# Mutating a minibinder against a DUF3846 domain protein

The starting design is an 89-residue minibinder modelled against a DUF3846 domain-containing protein from the Bacillus cereus group. All structures and binding effects here are computed rather than measured, and the predictions may be mistaken.

Target sequence: MNLQGVMTMSNQIQVITVATGEMPVLRPNWEYSHENMNKAVGGWLEAVRVSETVVLWINEEGQINDLPVNFFLLDSSENPINRIHGNVIFTGLDEAGSTVGLKPEDIELIERRFVNRAGFVHYK

Starting design: MRRRLPAVPDPDALLDALVEARRESGRRISARVLRAFVRQAAELAASGQRRLRFRLLDETGDLVATVRIARLDDGRYAAEIEWDPDADR

Predicted complex (target, then binder):
Amino acid sequence: MNLQGVMTMSNQIQVITVATGEMPVLRPNWEYSHENMNKAVGGWLEAVRVSETVVLWINEEGQINDLPVNFFLLDSSENPINRIHGNVIFTGLDEAGSTVGLKPEDIELIERRFVNRAGFVHYK
Amino acid sequence: MRRRLPAVPDPDALLDALVEARRESGRRISARVLRAFVRQAAELAASGQRRLRFRLLDETGDLVATVRIARLDDGRYAAEIEWDPDADR
Repeated sequence: MNLQGVMTMSNQIQVITVATGEMPVLRPNWEYSHENMNKAVGGWLEAVRVSETVVLWINEEGQINDLPVNFFLLDSSENPINRIHGNVIFTGLDEAGSTVGLKPEDIELIERRFVNRAGFVHYK
Repeated sequence: MRRRLPAVPDPDALLDALVEARRESGRRISARVLRAFVRQAAELAASGQRRLRFRLLDETGDLVATVRIARLDDGRYAAEIEWDPDADR
């Protein structure tokens, strides 16, 4: 909204969003704010640390509020271990613990493990 | 196995308490990861979300721990850690 907001932060980071039932979307210039995080998941946030550098943000009450199942996280044997409900967003994490943009290797990990429905066990 | 920590006055005190709880438990969660949890919880509290649940997965995808952090009405922080009993490496 504020044109000076671009000067102050252009706090735009690279993320991947996954809306339920849709393909993941790489967003190279996503405006990072906690308000936009809340809007992306549709409520308060819960964090799942997927790797040293990747956090998956989900709706804290998605299961309780019967949000639809979006996908499953897989373990090392490709067994489903975590049911993920509702819209989600993947972000990076730096060494200081701050939310940052995803790096190329983070995107490759997400694409390999989470992005293609063909790579997930399908539960309806 | 669940450990509820006494309420503490600020995020730095919370991190110290979490690091001590980790040491007492013998679990191998890095202090860097705990610092990240505390920082994210404090930032969310400042923006209006007074609690954060954080699930830590290892590189094979197995749950290691769940950490719940809340900022109380009086401004202190409360936390609870639940350790996966099979999280030893």

The binder's second strand lies alongside a target strand, with Arg53, Arg55 and Leu57 forming backbone hydrogen bonds to target Ala47 and Arg49. Binder arginines on this strand meet the target's Glu46, Glu60 and Glu61. The binder's second helix runs beside the strand, touching the target's Arg49, Trp57, His34 and the stretch from Leu93 to Thr99.

Each round mutates the binder and compares the result with the working design, the best so far.

## Round 1: R39H

Binder Arg39, on the second helix, hydrogen-bonds to target Ser98 and the backbone of target Ala96. R39H is predicted to be tolerated, with no real gain, so arginine stays. Histidine keeps the Ser98 bond and trades the Ala96 bond for contact with target Gly97, apparently an even exchange.

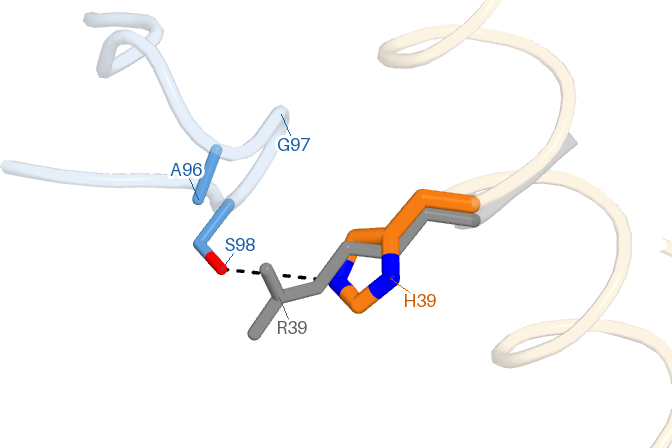
R39H near Ala96, Gly97 and Ser98, with the old side chain gray, the new one orange and target residues blue. Each close-up shows one of several predicted models, with close polar atoms joined by dashes; the text follows the consensus of the predictions, so the two can differ.

## Round 2: R53V

On the pairing strand, binder Arg53 forms a salt bridge with target Glu46 and a hydrogen bond to the backbone of target Glu60. With R53V the design ranks far worse. Valine preserves the strand pairing and still touches Glu46, but can make neither polar side-chain interaction. Their combined loss may be the cost in this background.

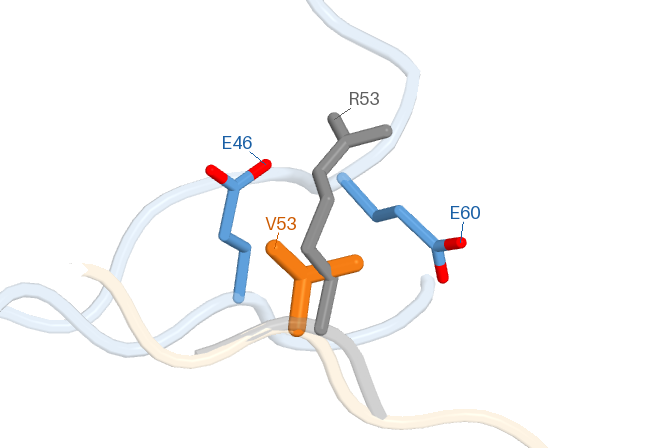
R53V beside target Glu46 and Glu60.

## Round 3: R55F

Binder Arg55 sits mid-strand, where its side chain bridges to target Glu46, rests against Val48 and hydrogen-bonds to Asn82. R55F is predicted to impair binding severely, and the variant cannot be placed reliably on the target. A rigid, uncharged ring is probably a poor substitute where the partners include an acid and an amide.

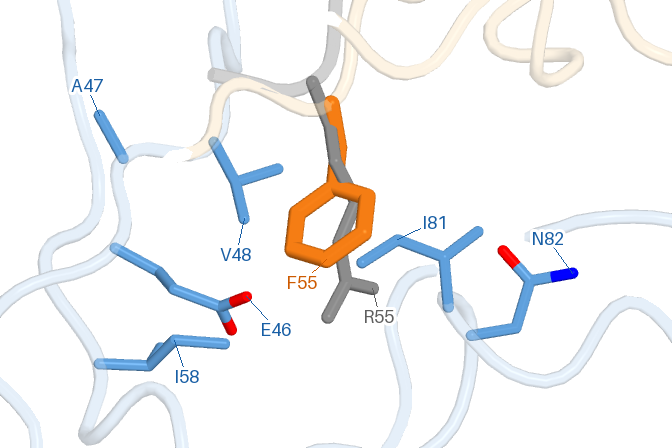
R55F among target Glu46, Ala47, Val48, Ile58, Ile81 and Asn82.

## Round 4: L57Y

Binder Leu57 lies against target Val48 and pairs through its backbone with target Arg49. The L57Y variant ranks worse. Tyrosine still touches Val48 and gains a hydrogen bond to target Asn82, but the backbone bonds to Arg49 disappear, as does the bridge from binder Arg51 to target Glu61. The larger ring may push the strand out of position.

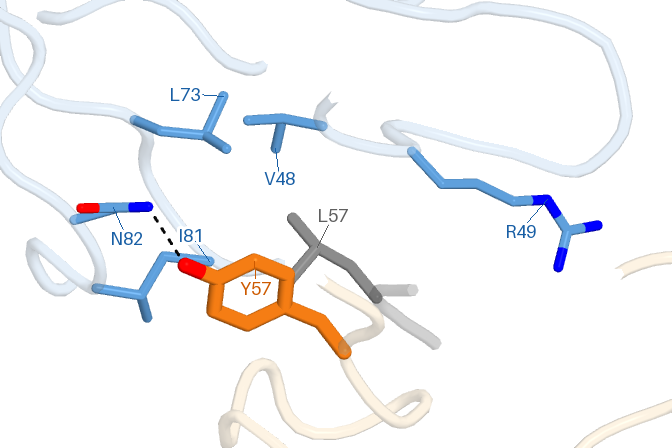
L57Y with target Val48, Arg49, Leu73, Ile81 and Asn82.

## Round 5: V33E

Binder Val33, on the second helix, makes nonpolar contact with target Arg49. V33E is predicted to improve binding and becomes the working design. Glutamate forms a salt bridge with Arg49, and giving that positive charge a partner is the likely benefit. Binder Leu52 also comes into contact with target Glu46.

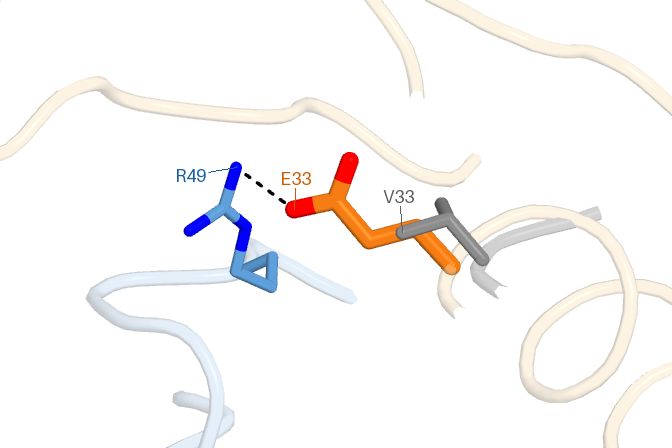
V33E next to target Arg49.

## Round 6: L52F

Binder Leu52, on the pairing strand, now touches target Glu46. L52F is predicted to be highly damaging. Phenylalanine reaches target Ala47 and Trp57 instead, while binder Leu44, Arg50 and Thr60 lose their packing with target Leu45, Trp44 and Ser76, respectively. Such scattered losses suggest that the ring shifts how the whole binder sits.

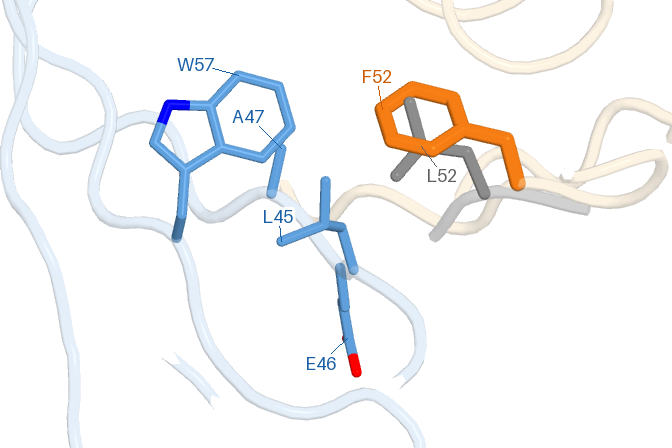
L52F near target Leu45, Glu46, Ala47 and Trp57.

## Round 7: L63A

Binder Leu63, in the loop after the strand, only grazes target Ile81. L63A ranks worse than the working design. Alanine has no lasting target contact, and although hydrogen bonds appear elsewhere, binder Arg55 and Thr60 lose packing with target Val48 and Ser76. Leucine may help shape the loop, since its direct contact explains little.

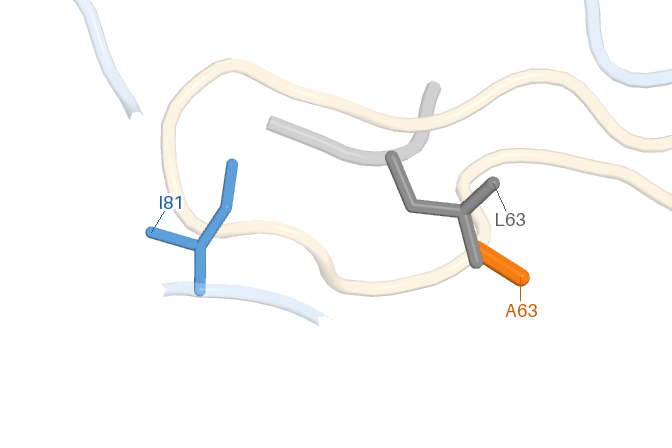
L63A beside target Ile81.

## Round 8: R51N

At the start of the strand, binder Arg51 lies against target Trp44 and forms salt bridges with target Glu60 and Glu61. The ranking is far worse for R51N, whose placement on the target is uncertain. Short, neutral asparagine presumably can neither cover the aromatic ring nor complement the acids.

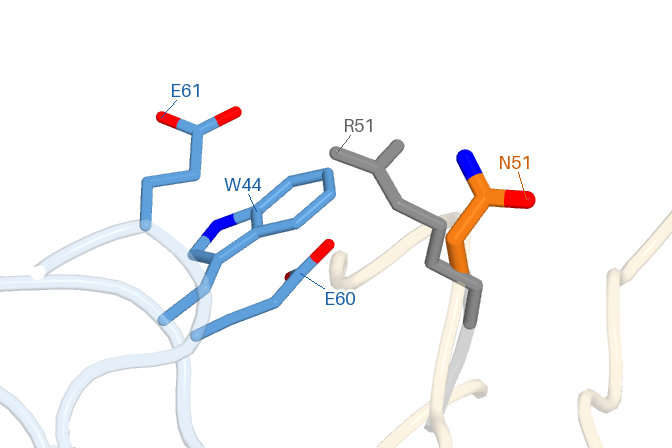
R51N, laid onto the earlier design's pose, with target Trp44, Glu60 and Glu61.

## Round 9: Q49R

Binder Gln49, in the loop between helix and strand, nestles against target Trp44 and Leu45 and hydrogen-bonds to the Leu45 backbone. Q49R is predicted to impair binding greatly, leaving no dependable binding arrangement. Glutamine's amide can both donate and accept hydrogen bonds, whereas the longer arginine side chain only donates and may not fit here.

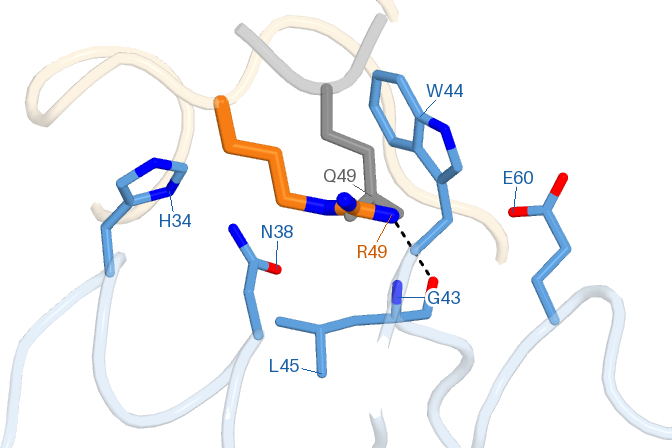
Q49R among target His34, Asn38, Gly43, Trp44, Leu45 and Glu60.

## Round 10: E33D

Binder Glu33 holds the salt bridge to target Arg49. Shortening it with E33D is predicted to be advantageous, and this variant becomes the working design. Aspartate keeps the bridge and also lies snugly against Arg49. The shorter acid plausibly combines the close contact valine had with the charge glutamate brought.

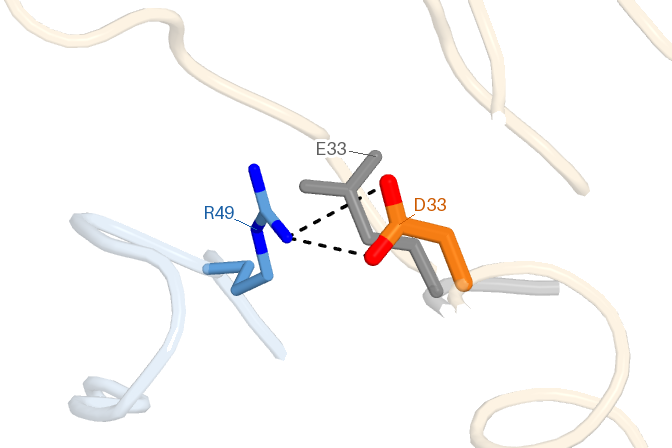
E33D next to target Arg49.

## Round 11: R53V

In the Asp33 design, binder Arg53 bridges to target Glu46 and pairs with target Ala47, but has no bond to the Glu60 backbone. Here R53V ranks about level, and the working design is unchanged. Valine loses the bridge while keeping the pairing and the Glu46 contact. The difference from round 2 may arise because arginine has less to lose, or because Asp33 steadies the interface.

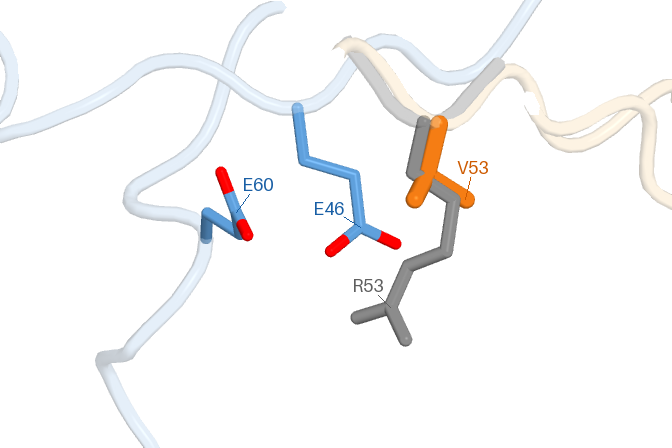
R53V with target Glu46 and Glu60.

## Round 12: R39H

Binder Arg39 now touches target Gly97 as well as bonding to Ser98 and the Ala96 backbone. R39H is predicted to leave binding much the same and is not carried forward. Histidine gives up the Ala96 bond, lies against Gly97 and Ser98, and retains the Ser98 bond. Either polar side chain seems adequate.

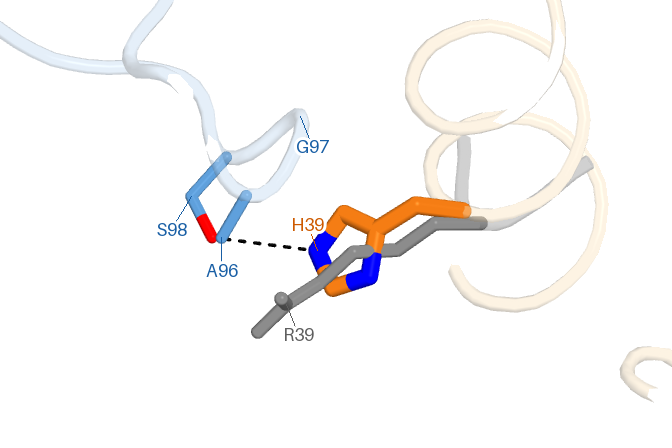
R39H beside target Ala96, Gly97 and Ser98.

## Round 13: L57A

Binder Leu57 still covers target Val48 and pairs with target Arg49. L57A is predicted to be severely damaging, and no trustworthy placement emerges. A lone methyl group probably leaves too little nonpolar surface to seat this end of the strand.

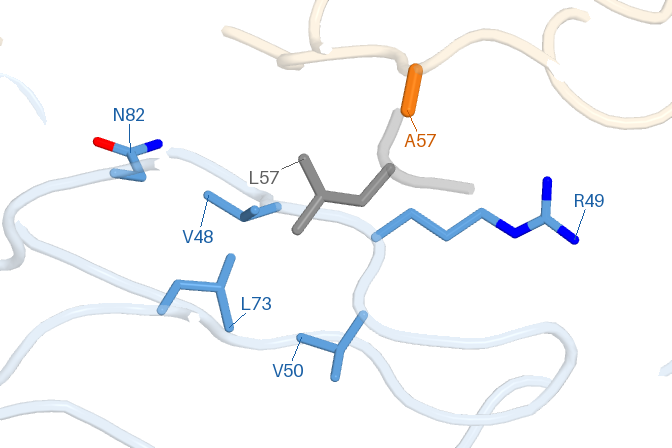
L57A near target Val48, Arg49, Val50, Leu73 and Asn82.

## Round 14: L57V

L57V puts a shorter, branched side chain where binder Leu57 meets target Val48. It ranks worse. The backbone pairing with target Arg49 survives but the Val48 contact does not, suggesting that valine suits the strand yet lacks the reach.

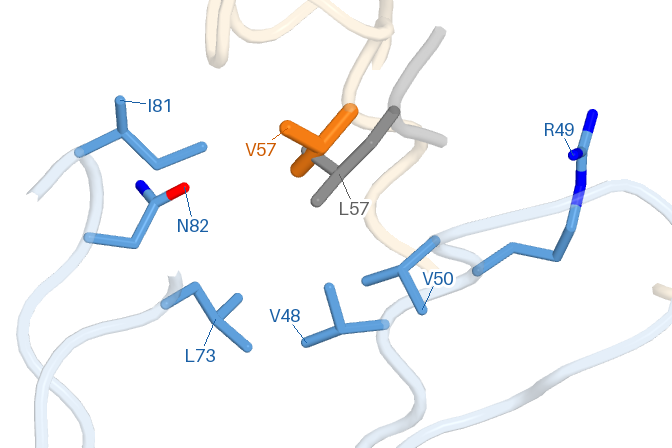
L57V among target Val48, Arg49, Val50, Leu73, Ile81 and Asn82.

## Round 15: L57Y

L57Y, now in the Asp33 background, replaces the binder leucine that contacts target Val48 and Arg49. This variant ranks far worse. Tyrosine touches target Val48 and Ile81 and bonds to Asn82, but again forfeits the pairing with Arg49. Binder Gln40 also loses its bond to the target Gly97 backbone. Of the residues tried, only leucine keeps both the Val48 contact and the pairing, which likely explains its advantage.

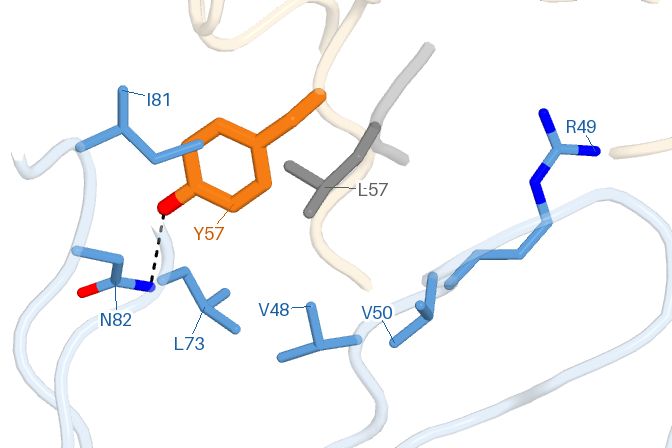
L57Y with target Val48, Arg49, Val50, Leu73, Ile81 and Asn82.

## Round 16: G61L

Binder Gly61, in the loop after the strand, brushes target Asp75, Ile81 and Arg113. G61L is predicted to be neutral, so glycine remains. Leucine reaches target Leu74 and Phe114, and its backbone bonds to target Asn79. These additions bring no net gain, perhaps because the loop gives up glycine's conformational freedom.

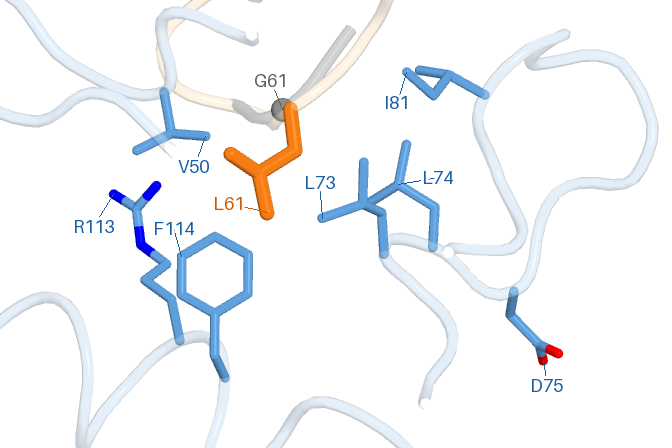
G61L among target Val50, Leu73, Leu74, Asp75, Ile81, Arg113 and Phe114.

## Round 17: E59R

Binder Glu59, in the same loop, has only marginal contact with target Arg113. The charge reversal E59R ranks about the same and is not kept. Arginine is equally peripheral, so charge here seems to matter little. Binder Phe37 gains contact with target Arg49, without evident benefit.

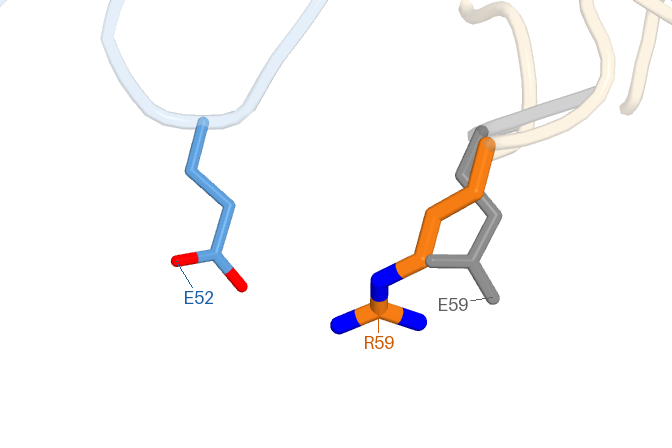
E59R with target Glu52.

## Round 18: L44Q

Near the end of the second helix, binder Leu44 rests against target His34 and Leu45. L44Q is predicted to impair binding. Glutamine still touches His34 and adds a hydrogen bond to it, but loses Leu45. The polar gain apparently fails to repay the lost hydrophobic contact.

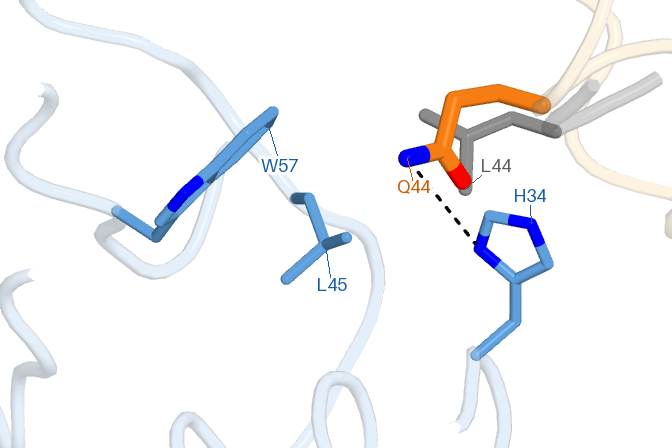
L44Q near target His34, Leu45 and Trp57.

## The final design

The best design is the one from round 10. It differs from the start only by V33D, reached through glutamate, yet ranks far better and has a confidently predicted interface.

Final design: MRRRLPAVPDPDALLDALVEARRESGRRISARDLRAFVRQAAELAASGQRRLRFRLLDETGDLVATVRIARLDDGRYAAEIEWDPDADR

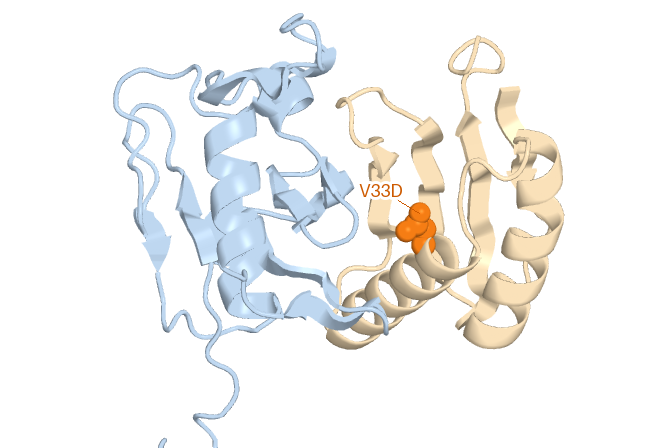
The final complex, with the target pale blue, the binder pale orange and the changed side chain, Asp33, as orange spheres.

## What this target wants from a binder

The predictions favor a binder strand paired with target Ala47 and Arg49, plus an acid at binder position 33 facing Arg49, with aspartate ahead of glutamate. They favor arginine at binder position 51, against target Trp44 and Glu60, and at 55, against target Glu46. Binder Gln49 appears well matched to target Trp44 and the Leu45 backbone, and leucine is preferred at binder position 44 for target Leu45 and at 57 for target Val48. Binder Leu63 is worth keeping despite its slight contact.

There is more latitude at binder positions 39, 59 and 61, while Arg53 is replaceable by valine in the Asp33 design but not in the starting one. The predictions argue against the aromatic rings tried at binder positions 52, 55 and 57, smaller side chains at 57 and 63, asparagine at 51, arginine at 49 and glutamine at 44. In these models, a new hydrogen bond does not make up for lost strand pairing or hydrophobic fit.